Scientist: The surface this antibody Fv covers on its target, a bacterial slr1659 superfamily regulator, is made mostly of helices and the loops leading into them.

The target sequence is: MEIKTNEFQAWSVGTEIHLEGAMRLAGSDAYAPIYALMIDVLNKAKSSVTMNLSNLEYLNSSGINMIAKFTIEVRKRESLHLTIKGSDQIPWQNKSLRNLKKLLPELDLLIQ

The starting design is: VH: QVQLQQSGAELMNPGASVKISCKSTGYTSILQNMEWVKQRPGHGLEWMGEIALFLEFPNHNEKFKGKAIFTADASSNTAYMELSSLTSEDSAVYYCARLVETEDDRKSYWGQGTLVTVSA VL: DVLMTQTPLSLPVSLGDQASISCRSSQTLLYLDRYDFLEWYLQKPGQSPKLLIYKASNRASGVPDRVSGSGSGTDFTLKISRVEAEDLGVYYCFQTLQEPLTFGGGTKLEIK

Computed backbone of the complex, before any changes:
């Protein structure tokens, strides 16, 4: 599954979700197709999901809420493990991704 | 029912800073944003930016980066906007708002507005 | 940025008239062939803006049937079939597809 615009791309391979580029969509309704892609991966996963954000240069407040909502869904499933891959060269990721552990303490963050 | 109550009007000197509050009652979801909107006479409505309340994750309209700072206190359901280095161009009514989707509907909740007047 | 252009700037009417307000965006608001992310607001004197129409044509709760929205892509219209006193004020179109969120310049509906 893939969603591509001039500014960003969202796609999946197996149990890995990729978000890349600059996401500036205004609100949960505009993000809904991307969230559906992510939930489809989660529903098919047996033990683990990886979210690769290492090329997501920009994310807005509605976008981080979408990721938080996904993290909450992972927590509800109890049998699934979430890894988030990020980049320490991307400022919003350095500051904000660790806060997702408030929602899922077992979250593995791989920020390089 | 969501209600947004803003802090009162402010009369400010040039160069000062002001902090406006917006308290939300009738709680719905922790994963919602607070939006900030400026209205100057003759300039209509301008979106200034927003903050994801629980994660305290702000983003700005580039025009207001460096002018406005958005913060939140999730325990009191209160969002804040601080305006710095005030000039006459900052004289306006400022609104907080929540723009919410439900399954088959769209709702918007707006504070009553906070008038900021910067003396000449 | 998505520029939103409203016409007319002022629309004097008599009670009972039909009113029509145009809004044009500098780029399409039709997202992934799903919905147009265009809203209409009314601001009465001394009041906060109030949502009338979302997704170009859907009436918000409590909005009377005489108020309707139409259009798609870059061209949108708000119509009021029989103007009443409570319809007076400034109408704004508003795009909710991407940040920065942008309003039209406003159209003042007033008694002639």
């Amino acid at each position: 599954m893939e969603i591509k615009t001039n500014e960003f791309q969202a796609w999946s391979v197996g149990t890995e979700i990729h978000l890349e580029g600059a996401m500036r969509l205004a609100g949960s309704d505009a993000y809904a197709p991307i969230y559906a892609l992510m939930i489809d991966v989660l529903n098919k996963a047996k033990s683990s999901v990886t979210m690769n954000l290492s090329n997501l240069e920009y994310l807005n407040s509605s976008g981080i809420n979408m990721i938080a909502k996904f993290t909450i869904e992972v927590r509800k499933r109890e049998s699934l493990h979430l890894t988030i891959k990020g980049s320490d060269q991307i400022p919003w990721q350095n500051k904000s991704l660790r806060n997702l552990k408030k929602l899922l303490p077992e979250l593995d963050l791989l920020i390089q | 029912q969501v209600q947004l109550q803003q802090s009162g009007a402010e009369l400010m000197n040039p160069g000062a800073s002001v902090k406006i509050s917006c308290k939300s009652t009738g709680y719905t979801s922790i994963l919602q944003n607070m939006e900030w909107v400026k209205q100057r006479p003759g300039h209509g409505l301008e979106w200034m930016g927003e903050i994801a309340l629980f994660l305290e994750f702000p983003n700005h309209n580039e025009k207001f980066k460096g002018k406005a700072i958005f913060t939140a206190d999730a325990s009191s359901n209160t969002a804040y906007m601080e305006l710095s280095s005030l000039t006459s161009e900052d004289s306006a009514v400022y609104y907080c708002a929540r723009l919410v989707e439900t399954e088959d509907d769209r709702k918007s909740y707006w504070g009553q507005g906070t008038l900021v007047t910067v003396s000449a | 940025d998505v520029l939103m252009t409203q016409t007319p700037l002022s629309l004097p009417v008599s009670l009972g008239d039909q009113a029509s307000i145009s809004c044009r965006s500098s780029q399409t608001l039709l997202y992934l062939d799903r919905y147009d992310f265009l809203e209409w607001y009314l601001q009465k004197p001394g009041q906060s803006p109030k949502l009338l129409i979302y997704k170009a044509s859907n009436r918000a709760s409590g909005v009377p049937d005489r108020v309707s929205g139409s259009g798609s892509g870059t061209d949108f219209t708000l119509k009021i079939s029989r103007v009443e006193a409570e319809d007076l004020g400034v109408y704004y179109c508003f795009q909710t597809l991407q940040e920065p969120l942008t309003f039209g310049g406003g159209t003042k509906l007033e008694i002639k």

How do they meet?

Colleague: Every structure and binding effect here is computed, not measured. Numbering is sequential along each chain, and residues without a VH or VL label are the target's. VH loops CDR-H1 and CDR-H2 cover Leu59 to Ile72 and the helical stretch from Trp92 to Leu103. VL and CDR-H3 mainly cover Arg24 to Pro33.

Scientist: What does VL phenylalanine 37 to valine do?

Colleague: Predicted affinity decreases. The CDR-L1 ring rests against target Asp29 and Ala30, whereas valine keeps no lasting contact. VL Tyr35 gains a hydrogen bond to Asp29, but that apparently cannot make up for the shorter reach. The starting sequence remains the working design.

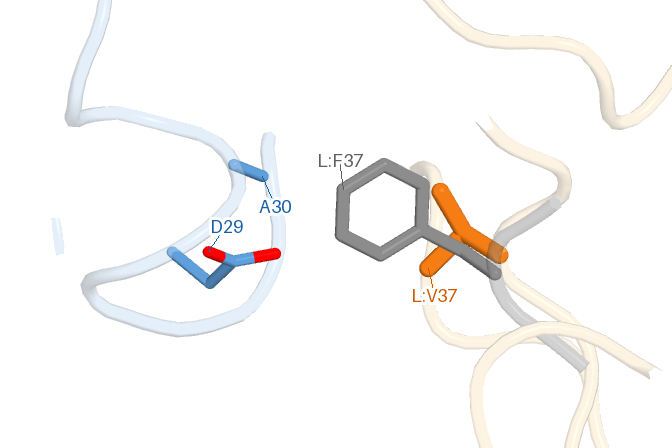
VL phenylalanine 37 to valine beside target Asp29 and Ala30, with the old side chain gray, the new one orange and target residues blue. In every panel, a dashed line is a polar contact in that particular model; some don't hold up in repeat predictions, and the text doesn't count them.

Scientist: And VH glutamate 50 to aspartate?

Colleague: It scores level with the working design and is not kept. In CDR-H2, glutamate lies against target Ser61, and the shorter acid hydrogen-bonds to it. Meanwhile VH Asn59 trades its Ser61 bonds for bonding to Tyr58, and VH Leu31 loses its backbone bond to Asn65, so gains and losses may cancel.

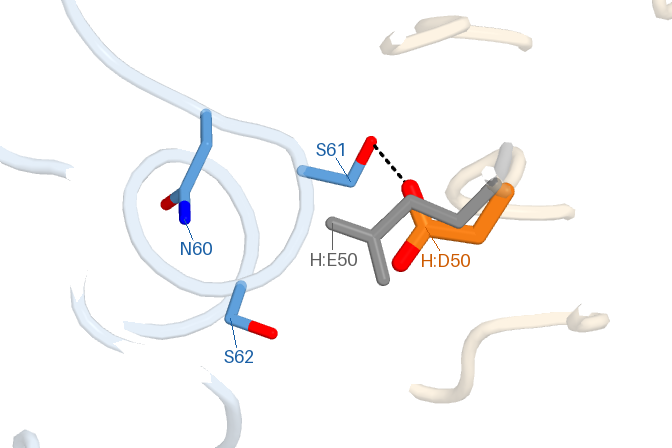
VH glutamate 50 to aspartate, with target Asn60, Ser61 and Ser62.

Scientist: What about VH alanine 52 to lysine with VL leucine 32 to proline?

Colleague: This variant scores below the working design. Alanine sits against target Ser61; the long lysine also reaches Ile64 and hydrogen-bonds to Ser61 and Asn65. Proline gives up leucine's contact with target Pro33. The binder shifts, gaining contacts at Lys102 and Leu103, including a salt bridge from VH Glu56, while VH Leu31 leaves Ala68 and Ile72. Lost nonpolar packing may outweigh the new bonds, but neither swap can be blamed alone.

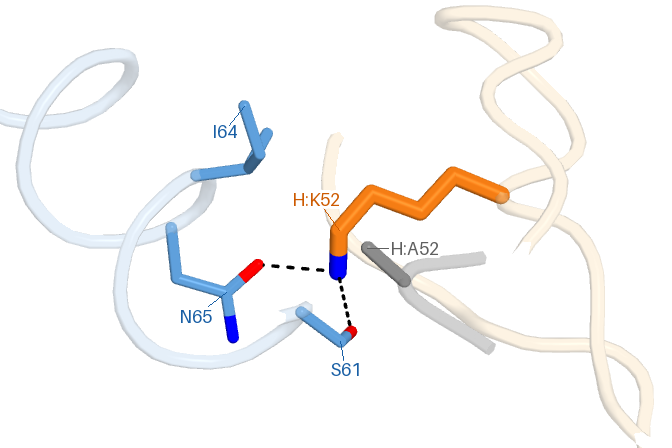
VH alanine 52 to lysine, with target Ser61, Ile64 and Asn65.

Scientist: How does VH asparagine 59 to tryptophan fare with VH glutamate 101 to phenylalanine?

Colleague: The pair is expected to reduce affinity. Tryptophan keeps contact with target Asn60 and engages Tyr58, but lacks asparagine's hydrogen bonds to Ser61. In CDR-H3, phenylalanine removes a negative charge near target Asp29, yet stops touching that residue and bonds to Ser28 only through its backbone. VH Leu31 also loses its Asn65 bond. Either ring may be too bulky for these polar surroundings.

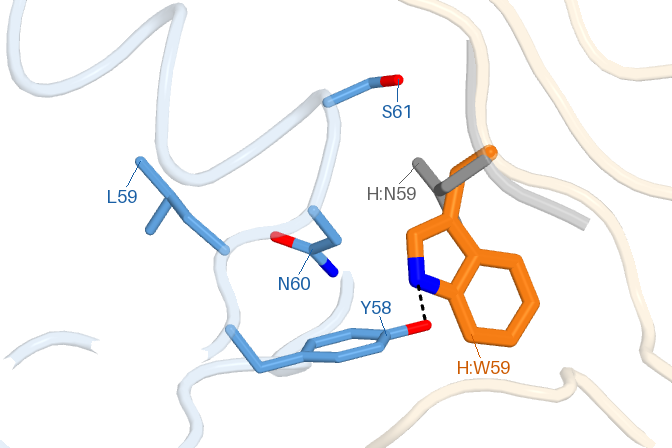
VH asparagine 59 to tryptophan, with target Tyr58, Leu59, Asn60 and Ser61.

Scientist: And VH glutamate 101 to aspartate?

Colleague: Predicted affinity is essentially unchanged, so glutamate stays. Aspartate preserves the hydrogen bond to target Ser28 and adds bonds to the backbone of Ser28 and Asp29. Its charge is still close to Asp29, which may limit any benefit.

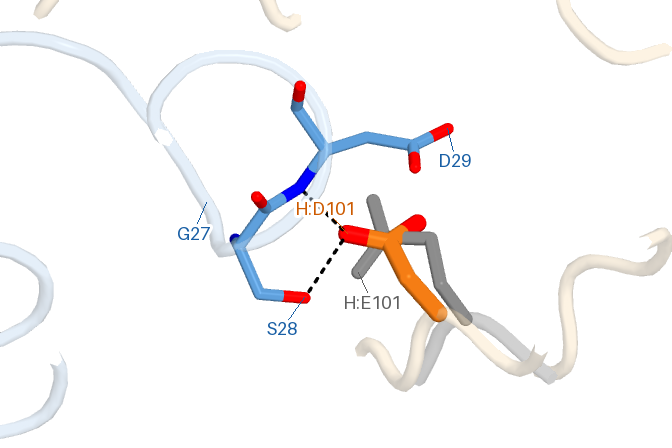
VH glutamate 101 to aspartate, with target Gly27, Ser28 and Asp29.

Scientist: What follows from VH asparagine 33 to aspartate?

Colleague: Predicted affinity decreases. This CDR-H1 asparagine touches target Ser61 and hydrogen-bonds to Ser62 and Asn65. Aspartate retains all that and bonds to Ser61, as VH Glu50 now does, but VH Phe57 loses its backbone bond there. Perhaps burying another acid near VH Glu50 costs more than the added bonds repay.

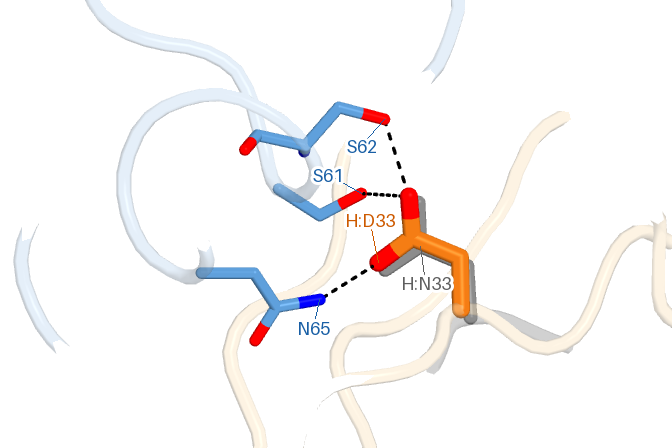
VH asparagine 33 to aspartate, with target Ser61, Ser62 and Asn65.

Scientist: What of VH alanine 52 to threonine plus VH asparagine 59 to histidine?

Colleague: That variant scores far below the working design. Threonine extends alanine's contact with target Ser61 to Asn65, and histidine bonds to Tyr58 instead of Ser61. Despite gains elsewhere, neighboring packing comes apart: VH Asn33 from Ser61, VH Leu55 from Asn99, and VH Phe57 from Leu59. The larger side chains may disturb how CDR-H2 sits, though their shares cannot be separated.

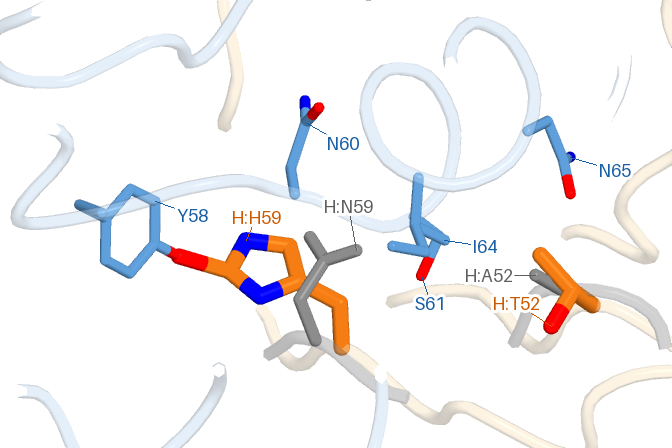
VH asparagine 59 to histidine and VH alanine 52 to threonine, with target Tyr58, Asn60, Ser61, Ile64 and Asn65.

Scientist: And VH leucine 55 to serine with VL phenylalanine 37 to lysine?

Colleague: Together they are expected to reduce affinity. Serine still touches target Ile64, but a backbone hydrogen bond replaces leucine's packing against Asn99. Lysine exchanges the ring's packing for a salt bridge to Asp29, while VL Lys55 loses its own, so the bridge merely changes hands. VL Leu97 also loses its backbone bond to Ala26. Given the valine result, the missing ring plausibly contributes.

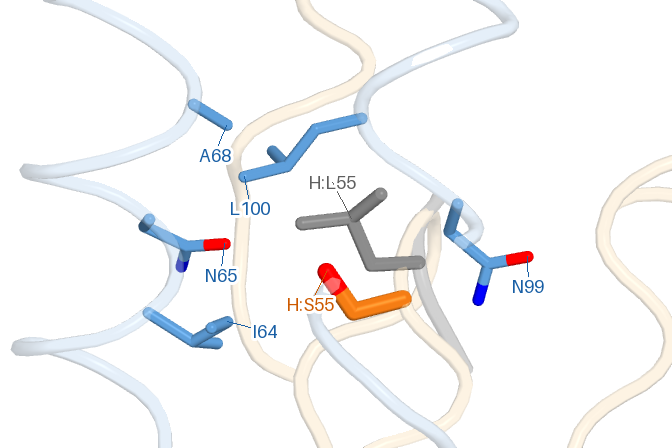
VH leucine 55 to serine, with target Ile64, Asn65, Ala68, Asn99 and Leu100.

Scientist: What does VH proline 58 to asparagine do?

Colleague: It scores about the same, and proline stays. Either residue only grazes target Ser61 from CDR-H2. VH Leu31, VH Ala52 and VH Leu55 shed some interactions, with no evident cost.

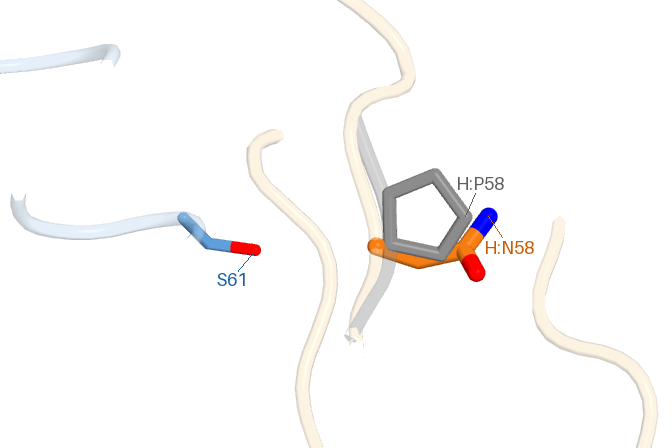
VH proline 58 to asparagine, with target Ser61.

Scientist: How about VH asparagine 33 to histidine with VH phenylalanine 54 to leucine?

Colleague: Predicted affinity holds steady, and neither is kept. Histidine drops the hydrogen bonds to target Ser62 and Asn65, and leucine scarcely reaches Leu103, where the CDR-H2 ring rests. VH Glu101 also loses its Ser28 bond. New packing of VH Val100 against Ala26 and Gly27, and a bond from VH Asn59 to Tyr58, may compensate.

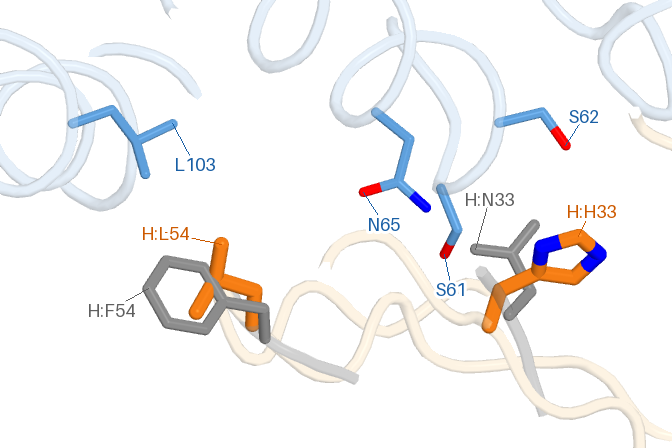
VH asparagine 33 to histidine and VH phenylalanine 54 to leucine, with target Ser61, Ser62, Asn65 and Leu103.

Scientist: And VH glutamine 32 to phenylalanine with VH glutamate 50 to glutamine?

Colleague: No clear change in affinity is expected, so the working design stands. VH position 32 in CDR-H1 only brushes target Asn65 with either side chain. At VH position 50, glutamine meets Ser61 as glutamate does, suggesting that this contact needs no charge.

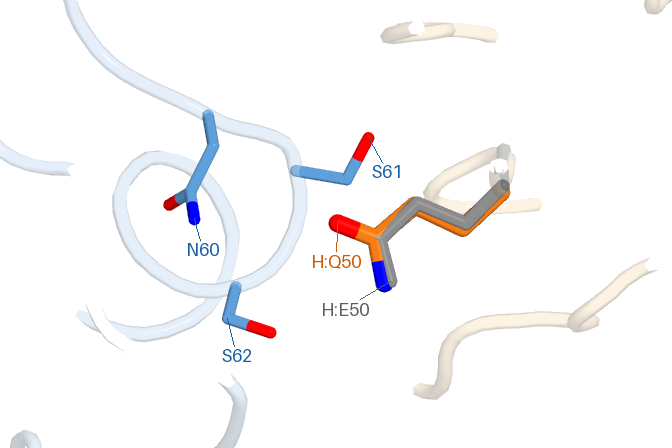
VH glutamate 50 to glutamine, with target Asn60, Ser61 and Ser62.

Scientist: What about VL glutamate 99 to threonine?

Colleague: Predicted affinity increases, and this becomes the working design. In CDR-L3, threonine preserves glutamate's backbone pairing with target Arg24 and its hydrogen bond to Asn60, and adds a side-chain bond to the Arg24 backbone. Its packing against Ala26 and Asn60 lapses, VL Tyr31 loses its bond to Ala30, and VH Asn59 switches from Ser61 to Tyr58. A short hydroxyl side chain probably suits this loop because it can donate a hydrogen bond, which charged glutamate cannot.

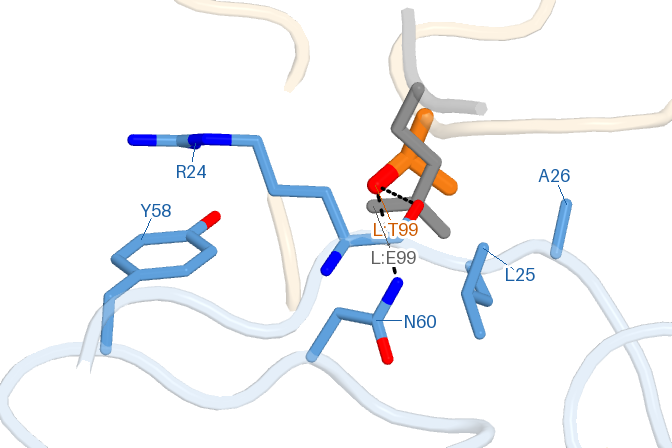
VL glutamate 99 to threonine, with target Arg24, Leu25, Ala26, Tyr58 and Asn60.

Scientist: How does VH glutamine 32 to tyrosine fare with VL tyrosine 31 to phenylalanine?

Colleague: The variant scores above the working design, and both swaps carry forward. VH Tyr32, like glutamine, hardly meets target Asn65. In CDR-L1, VL Phe31 stays against Leu25 but contacts Thr5 instead of Ala30, while VH Leu55 gains a backbone bond to Asn99. Shedding a hydroxyl that no longer bonds to the target may help the ring settle, but neither swap is tested alone.

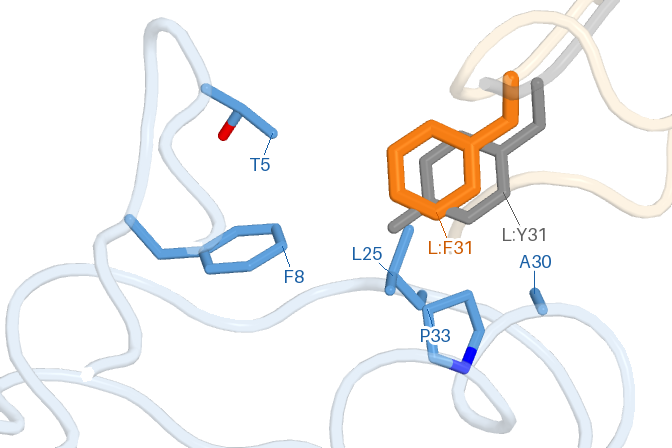
VL tyrosine 31 to phenylalanine, with target Thr5, Phe8, Leu25, Ala30 and Pro33.

Scientist: And VL threonine 96 to valine?

Colleague: It scores on a par with the working design and is not adopted. These similarly shaped CDR-L3 residues both just skim target Ala26, so the hydroxyl seems to matter little.

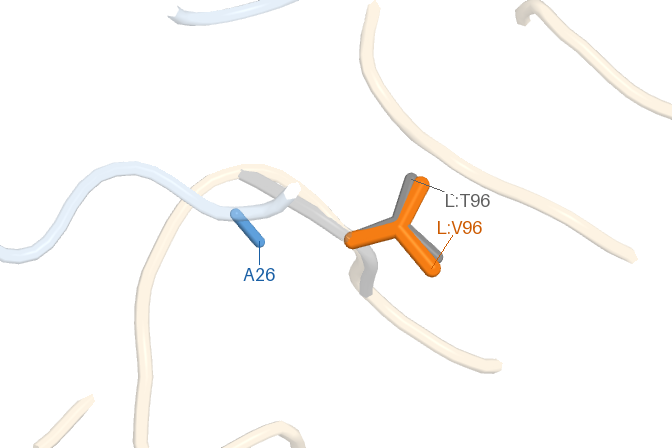
VL threonine 96 to valine, with target Ala26.

Scientist: What does VH proline 58 to serine do?

Colleague: Predicted affinity stays about the same, so proline remains. Serine is equally peripheral to target Ser61. VH Asn59 returns from Tyr58 to Ser61, suggesting that those bonding arrangements are roughly interchangeable.

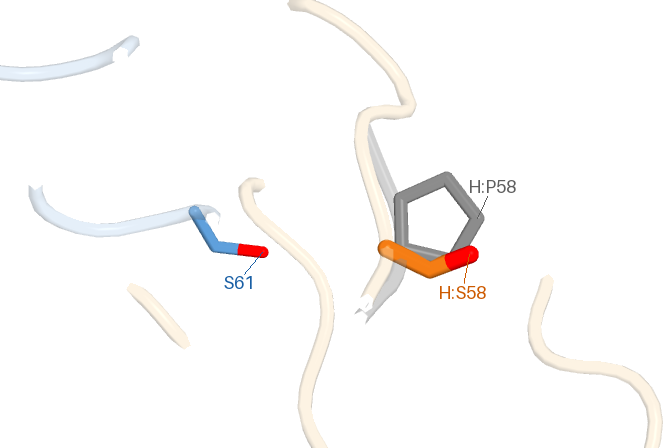
VH proline 58 to serine, with target Ser61.

Scientist: What about VH phenylalanine 54 to glutamate with VL glutamine 98 to isoleucine?

Colleague: The pair is expected to leave affinity much as it is, and is not kept. Glutamate gives up the ring's packing against target Lys102 and Leu103 without forming a salt bridge. Isoleucine, like glutamine, only grazes Arg24 and Ala26. VH Asn59 gains a backbone bond to Ser61 and VL Thr99 settles against Ala26, possibly offsetting the loss.

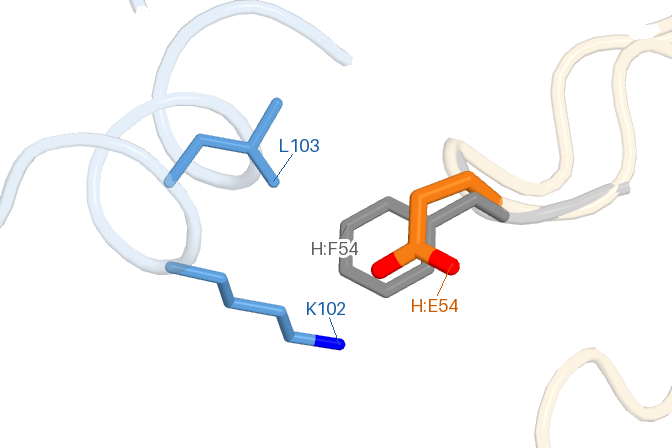
VH phenylalanine 54 to glutamate, with target Lys102 and Leu103.

Scientist: Which design comes out best overall?

Colleague: The one combining VL glutamate 99 to threonine, VH glutamine 32 to tyrosine and VL tyrosine 31 to phenylalanine. It scores far above the start, and its interface is predicted with confidence.

Its sequence is: VH: QVQLQQSGAELMNPGASVKISCKSTGYTSILYNMEWVKQRPGHGLEWMGEIALFLEFPNHNEKFKGKAIFTADASSNTAYMELSSLTSEDSAVYYCARLVETEDDRKSYWGQGTLVTVSA VL: DVLMTQTPLSLPVSLGDQASISCRSSQTLLFLDRYDFLEWYLQKPGQSPKLLIYKASNRASGVPDRVSGSGSGTDFTLKISRVEAEDLGVYYCFQTLQTPLTFGGGTKLEIK

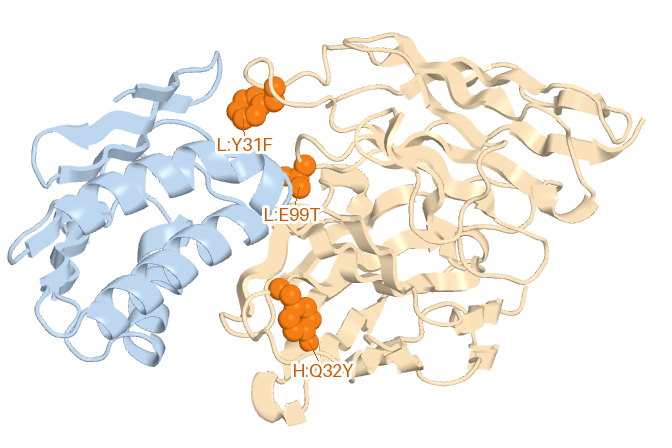
The whole final complex, with the target pale blue, the binder pale orange and side chains that differ from the start as orange spheres.

Scientist: So what does this target want from a binder?

Colleague: Around target Arg24 to Pro33, the predictions favor a short hydrogen-bond donor at VL 99, backbone pairing from VL Leu97 to Ala26, and a ring at VL 37 against Asp29 and Ala30. VL Lys55 and VL Arg34 supply salt bridges to Asp29. VL Phe31 against Thr5 and Leu25 is favored in company with VH Tyr32.

Across the other helices, the favored design relies on nonpolar side chains: VH Leu31 against Ala68, Lys69 and Ile72, VH Leu55 against Ile64 and Leu100, and VH Phe57 spanning Leu59, Ile64 and Trp92. Near Ser61, the predictions favor keeping compact VH Ala52 and VH Asn59, although larger replacements appear only in paired swaps. VH positions 50, 54 and 58 and VL positions 96 and 98 seem more tolerant.

The predictions argue against aspartate at VH 33, removing the VL 37 ring, and adding polar contacts at the expense of existing packing.